A tryptophan in a loop is the most distinctive residue of this site on a bacterial Cro/CI family transcriptional regulator. Near it lies a helix bearing leucines, arginines and a glutamine. The binder was a helical miniprotein of 83 residues. Binding was never measured, and every structure and effect described here came from computational prediction.

Target sequence: MKTSTVIEYYGSQVAVARALGIRAPSVAGWGEHPPMLRQLQIERLTDGALRAEWQPYSQQSQTEKQAQ

Starting binder sequence: SVEDLSEEEAEALMERLMRRIMRNARRMKRPGADLEALFEEIRESLSTVMKIAEKSPRLRRKYEKFEDELERQLNEAARMKAQ

Backbone model:
């Protein structure tokens, strides 16, 4: 699943964060794909409407390096 | 069938599945790992763990601590394989 698809499904980054029980800045820090655990959670919460997929090139670490 | 388990039985199953998930997450870091097969096994086991976590606030808290460690392991595996 793509992050943009997840945001569209829930309506906003805040709505995604609320559904997952995480803070909105965490969602804002996602790249093109959510972290793999979050993809699994979203798949369960959406009853399979959004599918979790292993994405070996997708990482979330770029903002951590800059935000130090 | 998760609904048919006592809280004690469900907790024992949850613990077994958590160990399997962590083993599979570590295996994903190995060279030549079948990433899609291991991810599919994690998906199936985690779905059951999440369902068990709904049975009580205590099991939910146990799952939440496990979730933090699993997130770290999956992020590390994704980082190592993003070549």
């Amino acid at each position: 699943m793509k992050t943009s698809t997840v945001i569209e499904y829930y309506g906003s980054q805040v709505a995604v964060a609320r559904a997952l029980g995480i803070r909105a800045p965490s969602v804002a820090g996602w790249g093109e794909h959510p972290p793999m655990l979050r993809q699994l959670q979203i798949e369960r919460l959406t009853d399979g409407a959004l599918r979790a997929e292993w994405q070996p090139y997708s990482q979330q670490s770029q903002t951590e390096k800059q935000a130090q | 069938s998760v609904e048919d388990l006592s809280e004690e039985e469900a907790e024992a199953l949850m613990e077994r599945l958590m160990r399997r998930i962590m083993r599979n997450a570590r295996r994903m870091k190995r060279p030549g790992a079948d990433l899609e097969a291991l991810f599919e096994e994690i998906r199936e086991s985690l779905s059951t763990v999440m369902k068990i976590a709904e049975k009580s606030p205590r099991l939910r808290r146990k799952y939440e601590k496990f979730e933090d460690e699993l997130e770290r392991q999956l992020n590390e595996a994704a980082r190592m394989k993003a070549q």

The binder's second and third helices initially covered target L37 and L40, with salt bridges to R38, E43 and R44, while all three helices met target W54. Each design was compared with the parent sequence, the best obtained up to that point.

## Design 1

K81->R altered a lysine near the end of helix 3 that only grazed target P56. The predicted effect was neutral, and the parent sequence was kept. Arginine grazed the same proline, so exchanging long cationic side chains at this edge apparently mattered little.

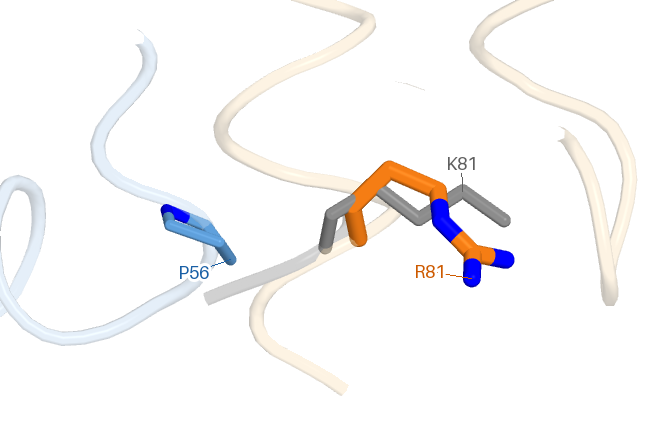
K81->R beside target P56, with the old side chain in gray, the new one in orange and the target in blue. Dashes in these pictures mark polar contacts in a single prediction; some don't hold up in repeat predictions, and the text doesn't count them.

## Design 2

E67->Y replaced a helix 3 glutamate that lay against target L37, formed a salt bridge with R38 and hydrogen-bonded to Q41. The replacement was expected to hurt and was discarded. The complex could not be modelled reliably, possibly because a rigid aromatic ring was too bulky for this spot.

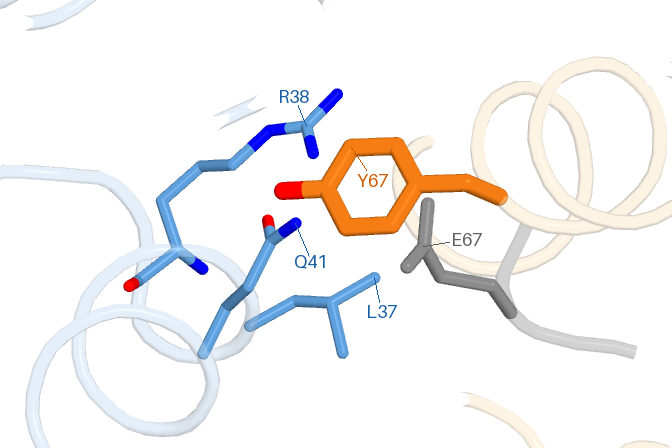
E67->Y with target L37, R38 and Q41.

## Design 3

E67->S exchanged the same glutamate, the partner of target L37, R38 and Q41, for a small polar residue. The predicted effect was positive, and this became the parent sequence. Serine only brushed L37, but binder Y63 gained a hydrogen bond to target Q41. A shorter side chain may have let its neighbors settle better, outweighing the lost salt bridge.

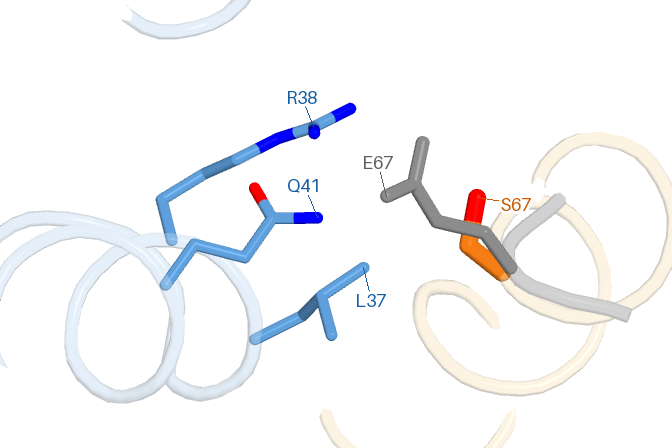
E67->S with target L37, R38 and Q41.

## Design 4

I21->M + L35->V changed a helix 1 residue with no lasting target contact and a helix 2 leucine resting on target W54. The pair was expected to help, and both were carried forward.

M21 stayed off the interface, and V35 still met W54. Elsewhere, binder L46 reached target L37, S67 hydrogen-bonded to target Q41 and D68 paired with target R38, while F39 left target E53. The helices may have been subtly reseated, though neither replacement could be credited alone.

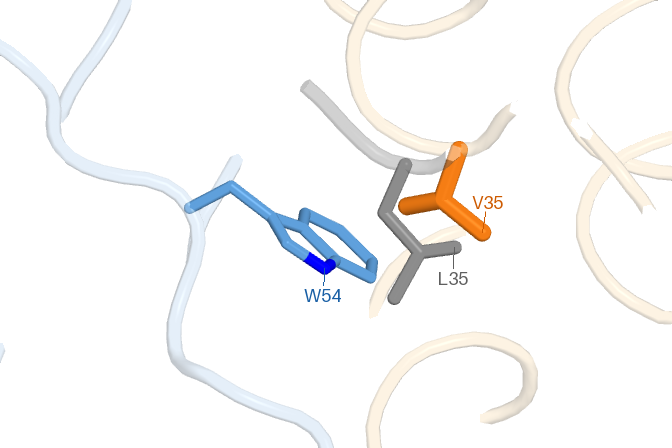
L35->V beside target W54.

## Design 5

D68->E + A78->P + Q83->R involved the aspartate paired with target R38, a helix 3 alanine against target W54 and the free terminal residue. The predicted effect was strongly negative, and none was retained.

The binder shifted on the target. E68 made only slight contact with R38, P78 lost W54, and R83 found no partner. Proline lacks the amide hydrogen needed within a helix and was a plausible culprit, but the weakened charge pair may also have contributed.

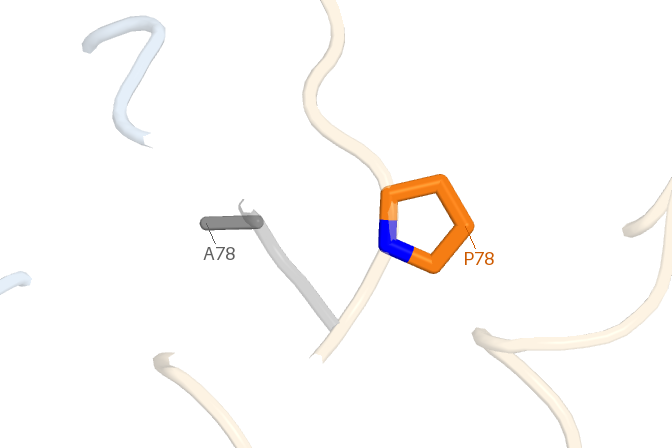
A78->P, with the old binder laid onto the new pose and no target residue close enough to be drawn.

## Design 6

L46->Y + K51->W changed two helix 2 residues, a leucine lying on target L37 and L40 and a lysine without a regular partner. This design was expected to hurt considerably and was set aside.

Y46 kept both leucine contacts and hydrogen-bonded to target Q41, while W51 skimmed target R44. However, binder S67 lost its bond to Q41, D68 its salt bridge to target R38, and E71 its contact with target P35. The added bulk may have disturbed the seating of helix 3.

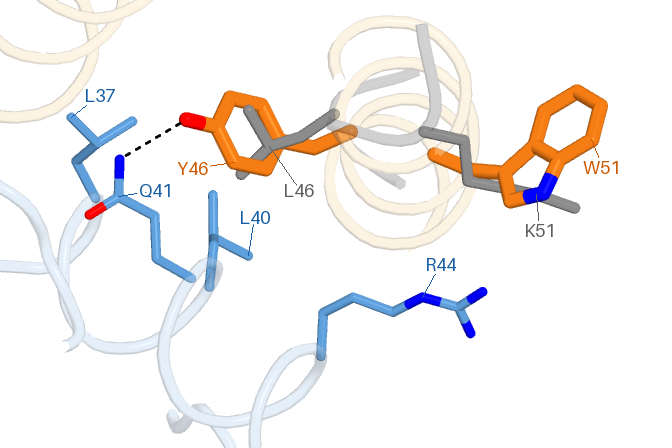
L46->Y + K51->W with target L37, L40, Q41 and R44.

## Design 7

In F39->N + E54->D, the helix 2 phenylalanine had been nestled among target M36, L40 and W54, whereas the glutamate by then had no stable contact. A large negative effect was predicted, leaving the parent sequence in place. No dependable binding arrangement emerged. A small polar amide probably could not fill the ring's hydrophobic niche, although the two replacements were not separated.

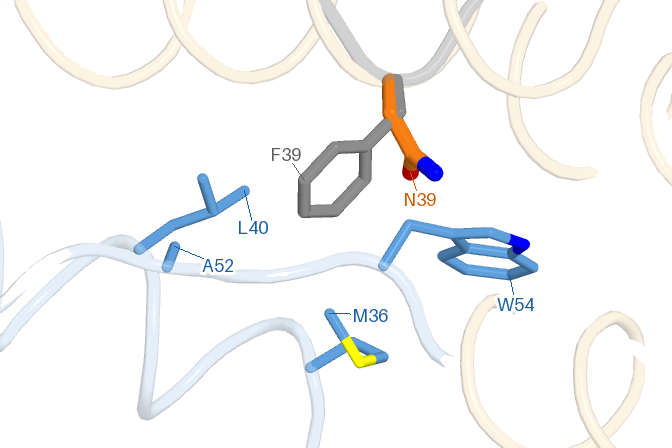
F39->N, laid onto the earlier design's pose, with target M36, L40, A52 and W54.

## Design 8

S47->P + S67->E replaced a helix 2 serine at the fringe of target R44 and the serine bonded to target Q41. The predicted effect was negative, so both serines stayed.

P47 lay against R44, and E67 recovered its original bonds to target R38 and Q41. Binder D68 lost R38, however, while L46 and E71 left target L37 and P35, respectively. The result agreed with the earlier preference for serine at 67, though a mid-helix proline could also explain it.

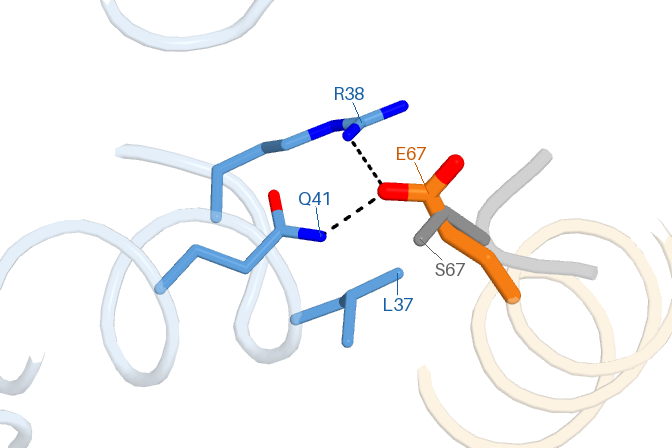
S67->E with target L37, R38 and Q41.

## Design 9

A12->V + E64->L altered residues in helices 1 and 3, neither in regular contact with the target. Together they were expected to help, and they entered the parent sequence.

V12 remained away from the target, but L64 settled against target G21, and binder S67 gained a hydrogen bond to target R38. Glycine leaves backbone exposed for a nonpolar side chain to cover, which may have extended the interface. A contribution from V12 was not excluded.

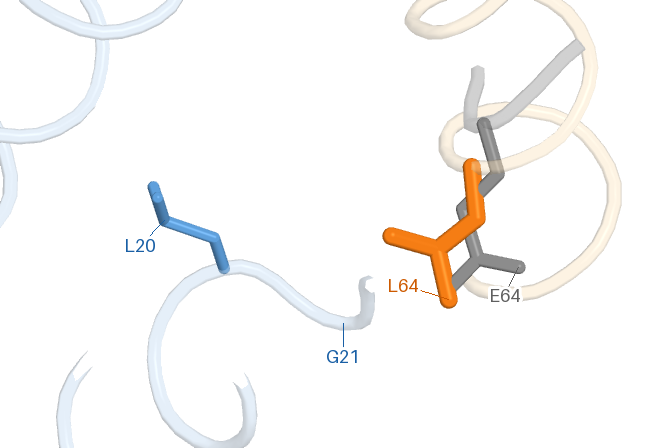
E64->L with target L20 and G21.

## Design 10

S45->A changed a helix 2 serine that did not engage the target. It was expected neither to help nor to hurt and was not adopted. Alanine made no contact either, and its greater helix propensity brought no evident benefit.

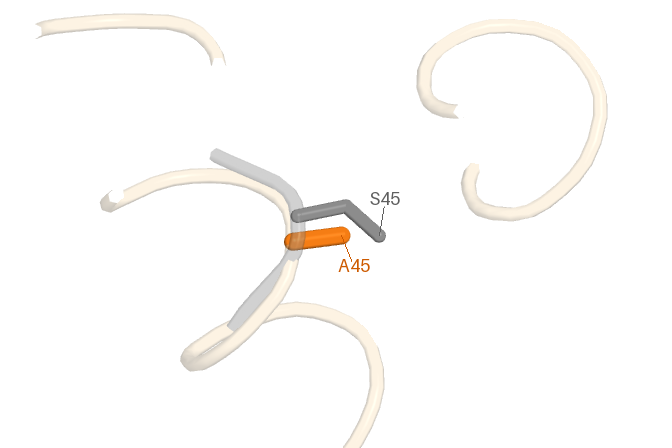
S45->A, with no target residue near enough to be drawn.

## Design 11

R43->Q + Y63->R + A78->Y replaced an arginine that lay along target L40 and paired with target E43, the tyrosine bonded to target Q41, and an alanine then lacking steady contact. The predicted effect was markedly negative, and the design was dropped.

The binder could not be placed with confidence. Glutamine could not form the salt bridge, arginine at 63 may have been repelled by the target's nearby arginines, and tyrosine at 78 may have been too large. Their shares of the effect were unresolved.

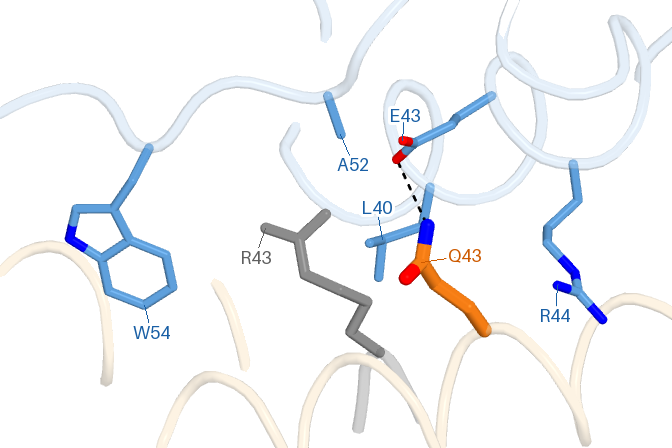
R43->Q with target L40, E43, R44, A52 and W54.

## Design 12

L46->Y + E71->V + L74->Y changed three residues surrounding target L37. Binder L46 also touched target L40, and E71 lay against target P35 and formed a salt bridge with R38. The combination was expected to hurt badly and was rejected.

The binder moved. Y46 added target Q41, V71 kept only L37, and Y74 turned to target M36, W54 and Q60. Binder M50 lost target Q41 and L45, and Y63 lost its hydrogen bond. As in design 6, aromatic bulk near L37 may have disrupted a close fit, here compounded by the missing charge.

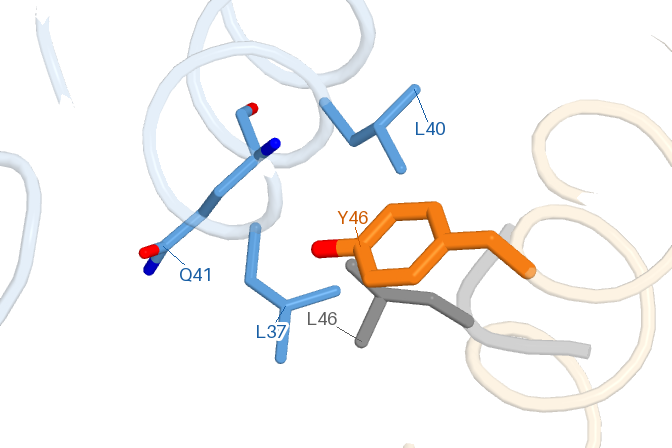
L46->Y with target L37, L40 and Q41.

## Design 13

I42->R + R60->Y replaced a helix 2 isoleucine in light contact with target L40 and a helix 3 arginine skimming target R18 and G21. A negative effect was predicted, and neither was kept.

R42 lay against L40, Y60 hydrogen-bonded to the backbone of target L20, and binder M28 and K81 reached target Y57. Yet binder L46, E71 and L74 all lost target L37, suggesting that peripheral gains did not repay uncovering this central leucine.

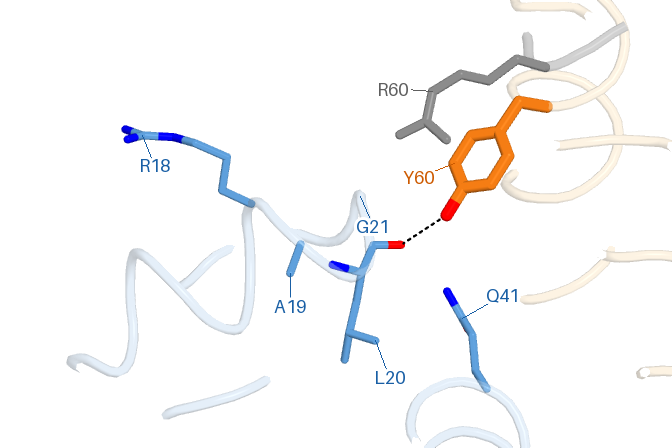
R60->Y with target R18, A19, L20, G21 and Q41.

## Design 14

E36->Q + Y63->R changed a helix 2 glutamate hydrogen-bonded to target Q55 and the tyrosine bonded to target Q41. The predicted effect was large and negative, so the parent sequence stood.

Both bonds disappeared, with Q36 only near target W54 and R63 only near Q41. Binder S67 also lost its bond to target R38. Disruption of the polar network around Q41 and R38 was a likely cause, although neither replacement was tested alone.

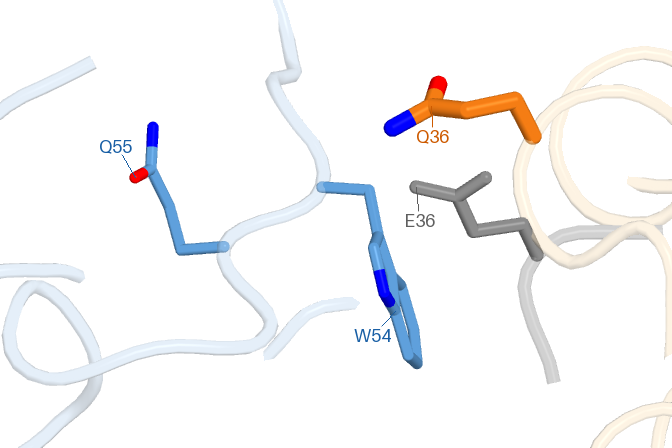
E36->Q with target W54 and Q55.

## Design 15

Y63->H + E71->M + A82->G altered the partner of target Q41, the glutamate spanning target P35, L37 and R38, and an alanine loosely touching target Y57 and S61. The set was expected to hurt and was not carried forward.

H63 scarcely reached Q41. M71 touched target P35, L37 and E64 but gave up R38, as did binder S67. G82 made a backbone hydrogen bond with target P56, which apparently did not offset the polar contacts lost.

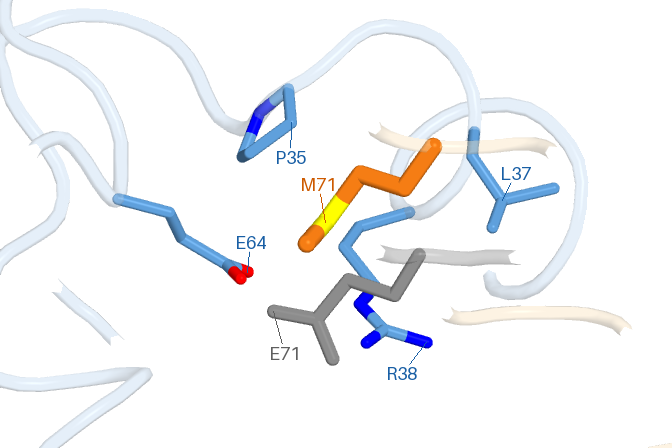
E71->M with target P35, L37, R38 and E64.

## Design 16

E36->L + E69->K + N75->Q replaced the glutamate bonded to target Q55, a helix 3 glutamate off the interface, and an asparagine just reaching target P35 and M36. The predicted effect was positive, and all three were retained.

L36 traded the hydrogen bond for nonpolar contact with target W54, and K69 stayed clear of the target. Q75 lay on P35 and hydrogen-bonded to the M36 backbone. Better cover of the tryptophan and the longer reach of glutamine were both plausible reasons.

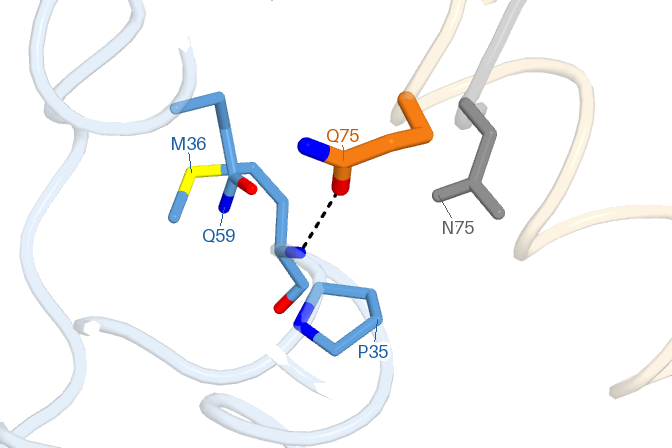
N75->Q with target P35, M36 and Q59.

## What the predictions favored

Design 16 was the best overall, with a confidently modelled interface and a large predicted improvement over the start. It carried A12->V + I21->M + L35->V + E36->L + E64->L + E67->S + E69->K + N75->Q.

Final binder sequence: SVEDLSEEEAEVLMERLMRRMMRNARRMKRPGADVLALFEEIRESLSTVMKIAEKSPRLRRKYLKFSDKLERQLQEAARMKAQ

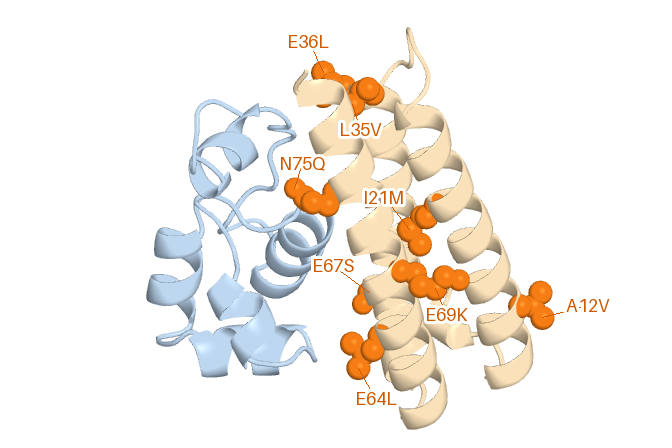
The final complex, with the target in pale blue, the binder in pale orange and side chains differing from the start as orange spheres.

The predictions favored a hydrophobic center. Binder M28, V35, L36, F39 and A78 surrounded target W54, with the F39 ring also covering target M36 and L40. Leucines at 46, 70 and 74 enclosed target L37, M50 lay across target Q41, R44 and L45, and L64 covered target G21.

Around this center, they favored matched polar partners: binder R43 for target E43, Y63 for target Q41, Q75 for the target M36 backbone, and S67 with acidic D68 and E71 near target R38. The preference for serine over glutamate or tyrosine at 67 was the only one isolated by single replacements.

Designs were predicted to fare worse when they placed prolines within helices, tyrosines at 46 or 74, or a small polar residue at 39, or when they removed R43, Y63 or E71, although each of these came with other changes. Added contacts did not make a design more favorable when it loosened the hold on target L37, R38 or Q41.